Q: The target is a HipA family toxin from a Corynebacterium type II toxin-antitoxin system, with this sequence: MENEAACYQLLTKNKLRIELSKVEVLHDKHGRSRLLVHRFDRTPKGKIPVEDAGQVLGIWPADKYLVSYEDIAQALTKVCASPILATRNLAFQIAVAWLSGNGDLHAKNISIINKGRGFEISPIYDIPSTAVYGDTTMALEIQGSKKDLSQKKFLKFCTSIGLPEKTAMSVANAALLATENAAETILASGNFDTRMNRDLARVLKHRRSAWGA

The binder is a nanobody, which starts as: QVQLQESGGGLVQAGGSLRLSCTVSGRTSSRYSLGWFRQAAGKGREFVAAMTWSSGSSYHTDSVKGRFTISKDSAKNTMYLQMNSLKPEDTAVYYCAHNPIPIASILELLYDNWGQGTQVTVSS

Here is the predicted structure of the unmutated complex.
């Protein structure tokens, strides 16, 4: 919970101004903390239509790990009002997940919302770092692998889903900037042992280096 | 370009069986899925069954589960729908459909190419 709160804090200043779910850190009367995530599909006027990527793909819940990010992007281009904006924002989520060590970006953690102007990608949600606990892969395949997502592979992914190279580079740069202090921010969020500290810092430094940082 | 050719429809008495075929041409890889949909007179088109081509994994709507079986012959690039214990309410035009996403889906809008349909009529 504290880990995820740190990841939300990390992303509050992303340069693409991609929306995040609103969160609060609450403390009970014993001083224990928990993360309250406000639902982005609830307003004083009622519910807003939301579908996760598994629903958009029309797949069974058991298959949520069998799709690739390319498959999700294809479905988004068919259902969203602005295919380029939806795929750009998906690409940003993927880049940030890699550069912050979030291995849980699967089909149920990517959603679309219809605020009355057609479907668009929802605010970002459910973004813990799993790499601090030793889970260092992406949840789904990208360019045929869950590992070793270089900037070159990321740009090939973006091109394969219809993003112009200039847009893809803008996304990559925005993700690098947003995650600049990821290791420090995540490690400050809890009591991690010496091995976890070293391993997370090493993993994220390596990933950023592969993206030219 | 993907092309789909259905066959095997016809008239059958209740309790009988039919096997529909759908032959796919124009694909160079196994990364796709195929579906069967049906449309009864005066109704919208509805999902019947679908298959992930590479794995053969399949799904059926509840109303046909246990009566219909989807299968394939990879050498002939052909998907089959074996329909047993047919009921009058199974009467419809049956369509084969292609989905470039290689996971079977219940969602009609994801299917980009459709066959012309084959009539299945179940009497009595």

Where do they meet?

A: At a largely helical site. The target's helices supply Leu57, Asp63, Asp71, Gln74, Ala75 and Lys78, and its loops supply Gly58, Ile59, Trp60, Leu66 and Val67. The nanobody meets them mainly with its CDR3 loop, helped by Tyr59 in CDR2. Numbering is sequential along each chain, with no antibody scheme. However plausible, the structures and binding effects described here are all predicted, not measured.

Q: What happens when the binder's Ile101, in CDR3, changes to Tyr?

A: The modelled interaction gets much weaker. Ile101 rests against the target's Leu57, Asp71 and Gln74, while the variant has no reliable placement on the target. A long aromatic ring may simply not fit the space that isoleucine fills.

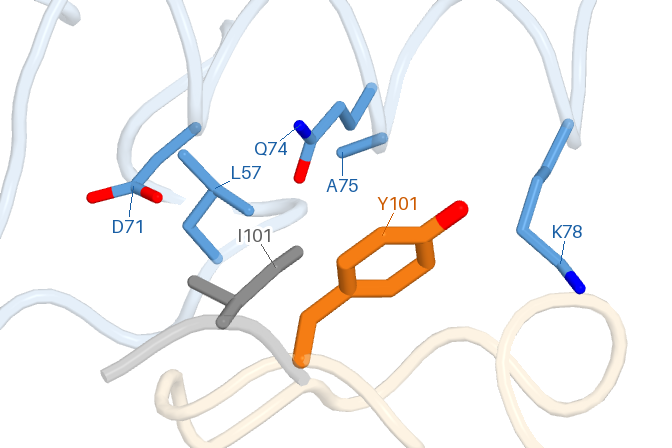
Ile101 to Tyr is shown with the old side chain gray, the new one orange, and the target's Leu57, Asp71, Gln74, Ala75 and Lys78 blue. Throughout, dashed lines are the polar contacts of just the one model drawn; the text follows the consensus of the predictions, so the two can differ.

Q: What about Leu109 to Ala, further along CDR3?

A: That weakens the predicted interaction. Leu109 only grazes the target's Lys78 and Val79, and the alanine variant cannot be positioned with confidence. Such light contact does not explain the loss.

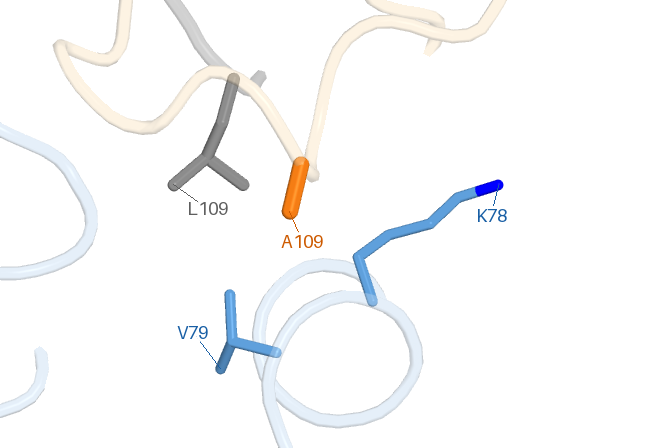
Leu109 to Ala appears beside the target's Lys78 and Val79.

Q: Suppose the binder takes Tyr59 to Asp, Leu107 to Tyr and Asp112 to Asn together?

A: The computed interaction is far weaker. Tyr59 lies against the target's Trp60 and hydrogen-bonds to its Asp63. In CDR3, Leu107 covers target Gly58 and Asp112 brushes target Lys78. The new contacts are uncertain. Aspartate at 59 would remove a ring and bring negative charge near Asp63, but the blame cannot be assigned to one change.

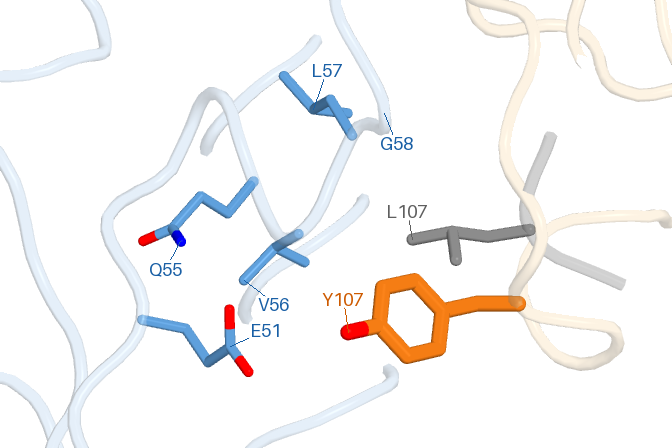
Leu107 to Tyr is drawn with the target's Glu51, Gln55, Val56, Leu57 and Gly58.

Q: How does CDR3 respond to Pro102 to Val, Ile103 to Tyr and Ile106 to Val?

A: With a much weaker modelled interaction. Pro102 sits against target Asp71, and Ile103 against a hydrophobic patch of target Ile59, Leu66 and Val67. Ile106 contacts the target's Gly58 and Trp60, sharing a backbone hydrogen bond with the glycine. No dependable arrangement emerges for the variant. Lost proline rigidity, crowding at 103 or thinner packing at 106 could each contribute.

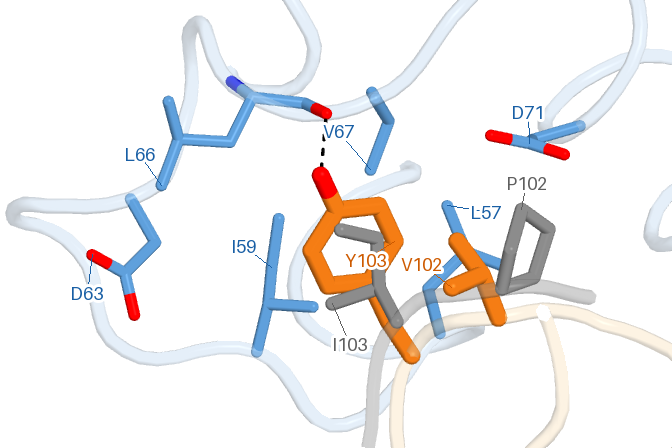
Ile103 to Tyr and Pro102 to Val are shown near the target's Ile59, Leu66, Val67 and Asp71.

Q: And the binder's Tyr59 to Phe by itself?

A: The predicted interaction gets weaker. Phenylalanine keeps the ring that meets target Trp60 but lacks the hydroxyl that can bond to target Asp63. That is a likely cause, though the variant's placement is too uncertain to confirm it.

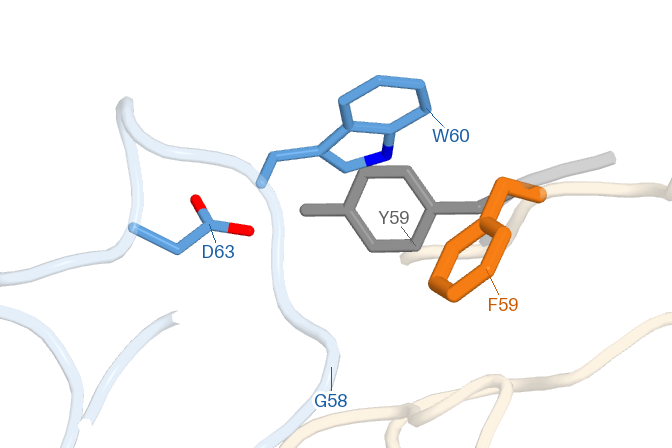
Tyr59 to Phe appears with the target's Gly58, Trp60 and Asp63.

Q: What does the binder's Pro102 to Glu do?

A: It greatly weakens the modelled interaction. Proline lies against target Asp71, so glutamate could put like charges side by side while also loosening the loop. Both ideas are inferences, since the variant has no trustworthy bound structure.

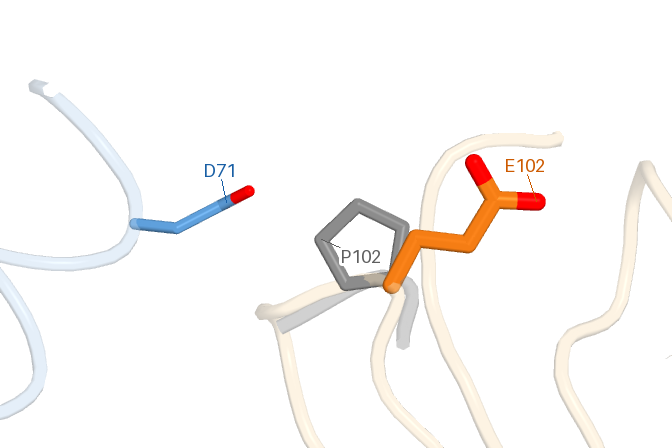
Pro102 to Glu is drawn next to the target's Asp71.

Q: How about Ile101 to Val, Ala104 to Gly and Ser105 to Thr in CDR3?

A: The computed interaction comes out weaker. Ile101 packs beside target Leu57, Ala104 skims the target's Gly58 and Ile59, and Ser105 hydrogen-bonds to the Leu57 backbone. Where their replacements sit is unresolved. Valine offers less surface, glycine adds flexibility and threonine adds a methyl beside the hydroxyl, and any of these might matter.

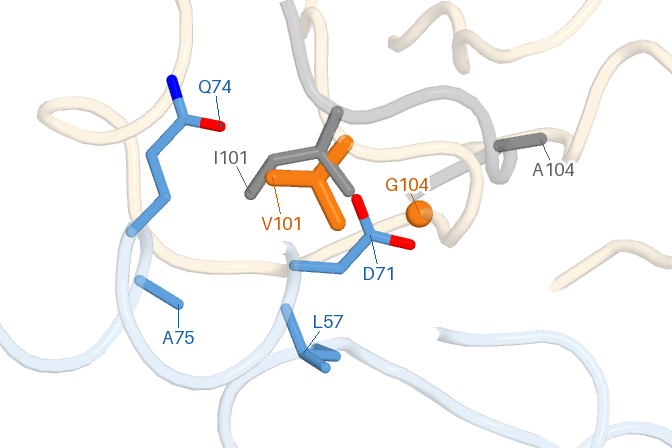
Ile101 to Val and Ala104 to Gly are shown with the target's Leu57, Asp71, Gln74 and Ala75.

Q: What follows from Tyr59 to Asn, Ile101 to Lys and Ser105 to Arg in the binder?

A: A far weaker predicted interaction, so the starting sequence remains the best design so far. The changes remove the ring against target Trp60 and put long, charged side chains where compact ones meet target Leu57. A poor fit seems plausible, but the variant finds no convincing position and the effects cannot be separated.

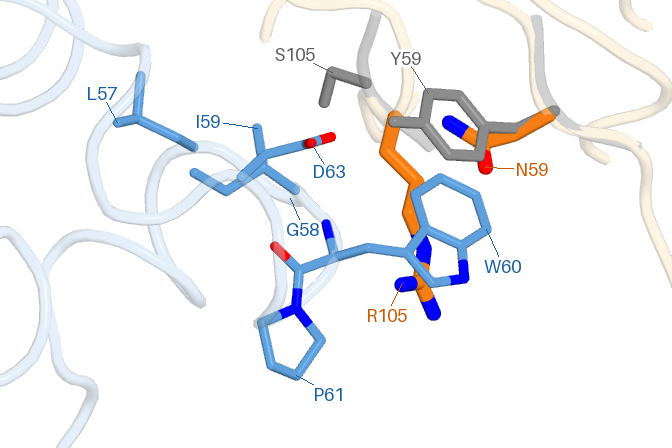
Ser105 to Arg and Tyr59 to Asn are overlaid on the earlier design's pose, near the target's Leu57, Gly58, Trp60 and Asp63.

Q: What about Ile106 to Tyr in CDR3?

A: The modelled interaction gets much stronger. Tyr106 keeps the backbone hydrogen bond with target Gly58 and the packing against Gly58 and Trp60, and it also reaches target Ile59. The broad ring probably covers this target loop more fully, helped by glycine having no side chain in the way. This variant becomes the best design so far.

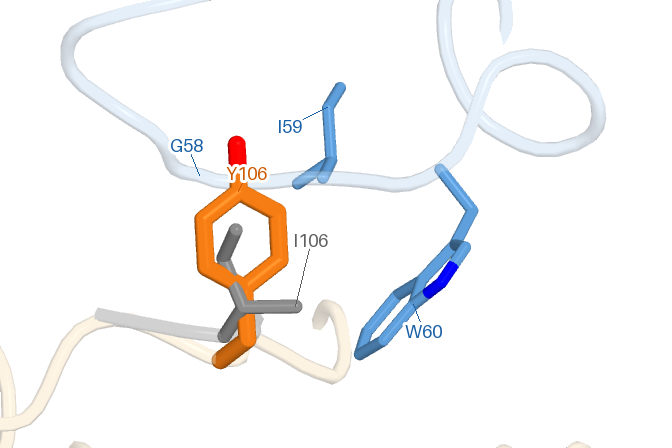
Ile106 to Tyr appears against the target's Gly58, Ile59 and Trp60.

Q: On that design, what does Asp112 to Tyr do?

A: It makes the predicted interaction weaker. Aspartate hardly reaches target Lys78, whereas tyrosine packs against it, but the hydrogen bond from that lysine to the binder's Leu110 backbone disappears. The new packing may not repay the loss of that bond and of a negative charge near the lysine. Asp112 stays.

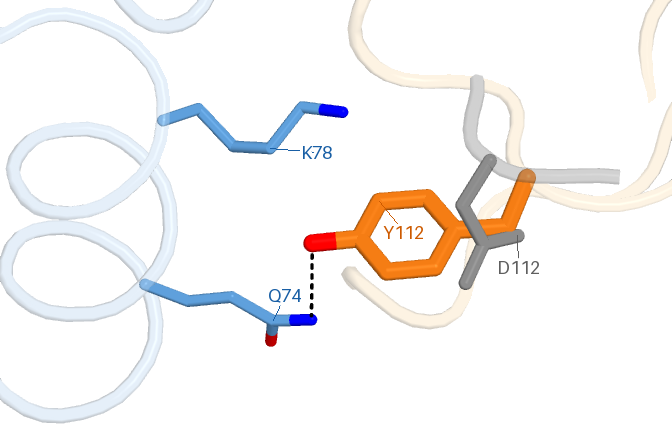
Asp112 to Tyr is drawn with the target's Gln74 and Lys78.

Q: And Leu107 to Thr, Leu109 to Arg and Leu110 to Ile, all in CDR3?

A: Together they strengthen the computed interaction. Thr107 still rests on target Gly58. Where Leu109 makes only glancing contact, Arg109 forms a salt bridge with Glu51, on a target strand, and a hydrogen bond to the backbone of target Gln55. Ile110 leans on target Lys78, giving up Leu110's backbone bond to it and its packing with Leu57 and Ala75. The arginine's polar links are an appealing explanation, but no variant isolates them. All three changes join Tyr106 in the best design so far.

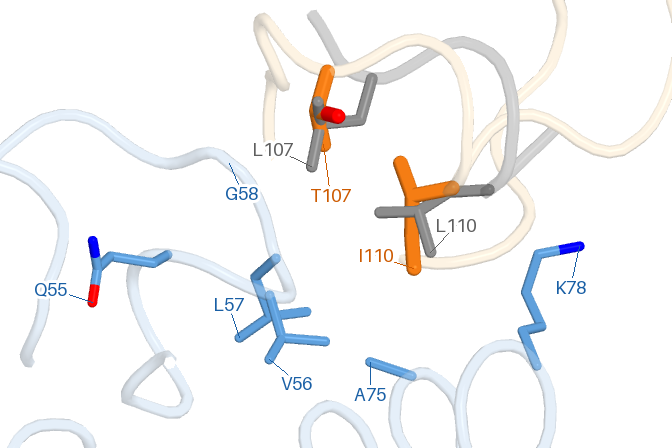
Leu110 to Ile and Leu107 to Thr are shown among the target's Gln55, Leu57, Gly58, Ala75 and Lys78.

Q: From there, what happens with Pro100 to Val, Ile101 to Leu and Arg109 to Lys?

A: The modelled interaction becomes much weaker. In the best design so far, Pro100 just brushes target Gln74, Ile101 fits among the target's Leu57, Asp71, Gln74 and Ala75, and Arg109 links to Glu51 and Gln55. The variant has no reliable placement. Leucine and lysine preserve hydrophobicity and charge, so side-chain shape may matter, or losing the proline may disturb the loop.

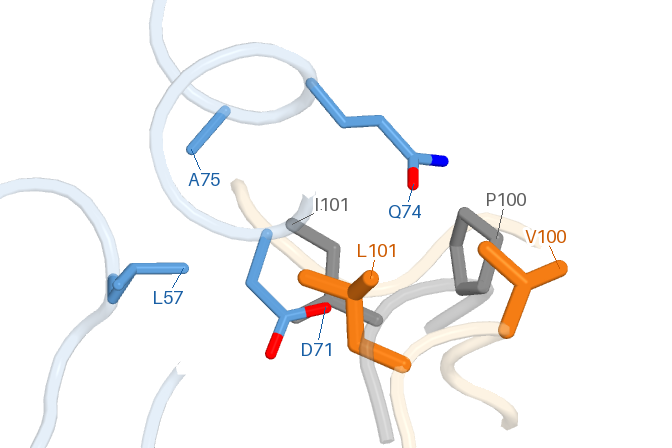
Ile101 to Leu and Pro100 to Val appear with the target's Leu57, Asp71, Gln74 and Ala75.

Q: How does the binder fare with Ser105 to Asp alone?

A: Its predicted interaction weakens sharply. Ser105 now hydrogen-bonds to the target backbone at Leu57 and Gly58. Serine's hydroxyl can donate a hydrogen bond, whereas charged aspartate cannot and is costly to bury. That may be the reason, although the variant's own contacts are uncertain.

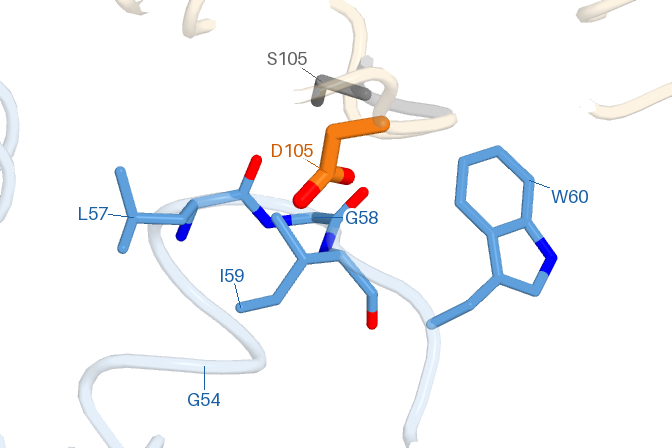
Ser105 to Asp is overlaid on the earlier design's pose, beside the target's Gly54, Leu57, Gly58, Ile59 and Trp60.

Q: What does Tyr59 to Phe do in the current design?

A: Here the computed interaction is much weaker. Phe59 stays against target Trp60 but loses tyrosine's packing and hydrogen bond with Asp63. Elsewhere, the binder's Ile103 also loses contact with Asp63, and Arg109 loses its bond to the Gln55 backbone. Since only a hydroxyl is removed, that group probably helps seat the wider interface.

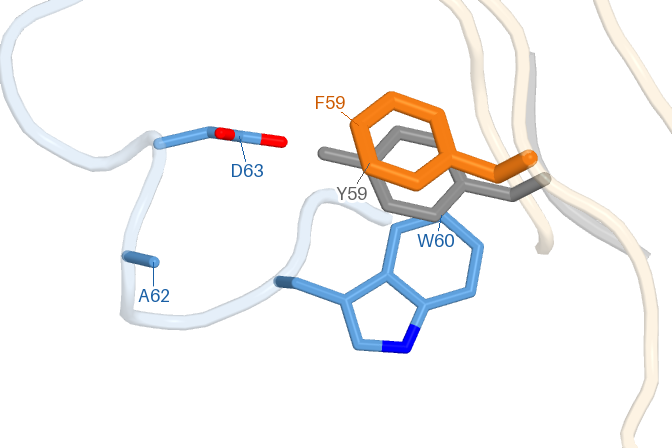
Tyr59 to Phe is drawn with the target's Trp60, Ala62 and Asp63.

Q: What about Arg31 to Tyr in CDR1, with Pro100 to Ser and Ile101 to Tyr in CDR3?

A: That combination leaves the modelled interaction far weaker. Arg31 and Pro100 make only faint contact with target Asp71 and Gln74 respectively, while Ile101 is packed against both. The variant cannot be placed confidently. Tyr101 is a reasonable suspect because it is harmful alone in the starting design, but the other changes may add to the loss.

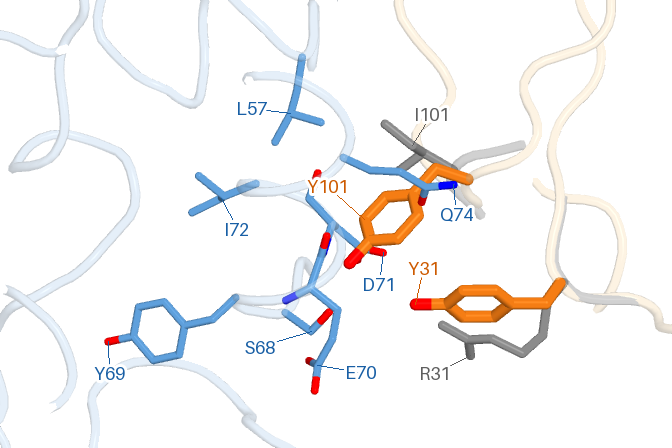
Ile101 to Tyr and Arg31 to Tyr are overlaid on the earlier design's pose, near target residues including Leu57, Glu70, Asp71 and Gln74.

Q: And the binder's Tyr59 to Arg, Ser105 to Ala and Arg109 to His?

A: The predicted interaction gets weaker. Arg59 keeps contact with target Trp60 and forms a salt bridge to Asp63, and the binder's Arg31 gains a salt bridge to target Asp71. However, Ala105 loses serine's bonds to the target backbone, His109 has no lasting target contact, and Ile103 comes away from Asp63. The new charge pairs apparently do not make up for those losses.

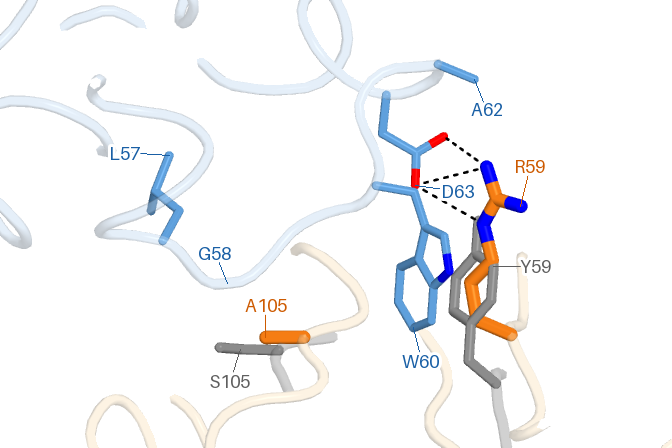
Tyr59 to Arg and Ser105 to Ala appear with the target's Leu57, Gly58, Trp60, Ala62 and Asp63.

Q: Which design is best overall?

A: The one carrying Ile106 to Tyr, Leu107 to Thr, Leu109 to Arg and Leu110 to Ile. Its modelled interaction is much stronger than the starting design's, and its interface is predicted with confidence. Its sequence is: QVQLQESGGGLVQAGGSLRLSCTVSGRTSSRYSLGWFRQAAGKGREFVAAMTWSSGSSYHTDSVKGRFTISKDSAKNTMYLQMNSLKPEDTAVYYCAHNPIPIASYTERIYDNWGQGTQVTVSS

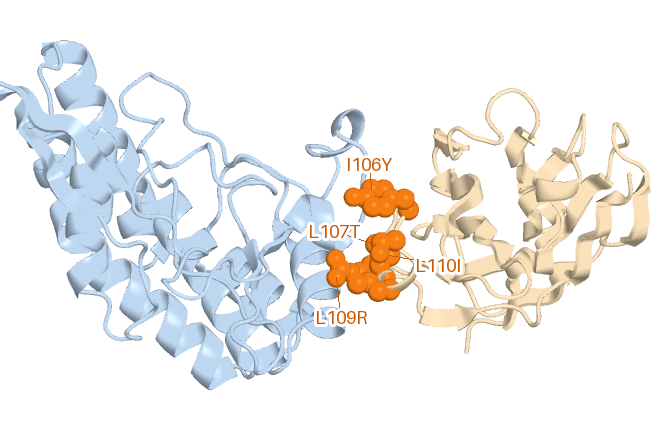
The whole final complex shows the target in pale blue and the binder in pale orange, with side chains that differ from the start as orange spheres.

Q: What does this target want from a binder?

A: The predictions favor close coverage of the target from Leu57 to Trp60. The clearest gain comes from tyrosine at binder position 106, which spans Gly58, Ile59 and Trp60. Beside it, the small, neutral Ser105 bonds to the target backbone. The binder's Tyr59 offers both a ring for Trp60 and a hydroxyl for Asp63, and framework Phe47 also lies against Trp60.

Branched hydrophobic side chains carry much of the remaining packing, with Ile101 against the target's Leu57 and its Asp71 to Ala75 stretch, and Ile103 against its Ile59, Asp63 and Val67. Thr107, Arg109 and Ile110 are favored as a set, touching target Gly58, pairing with Glu51 and resting on Lys78 respectively.

The predictions argue against tyrosine at binder positions 101 or 112, acidic side chains at 102 or 105, alanine at 109, and removing the hydroxyl at 59. Even chemically similar replacements can weaken the modelled interaction, so new contacts are best weighed against the hydrogen bonds and packing they cost.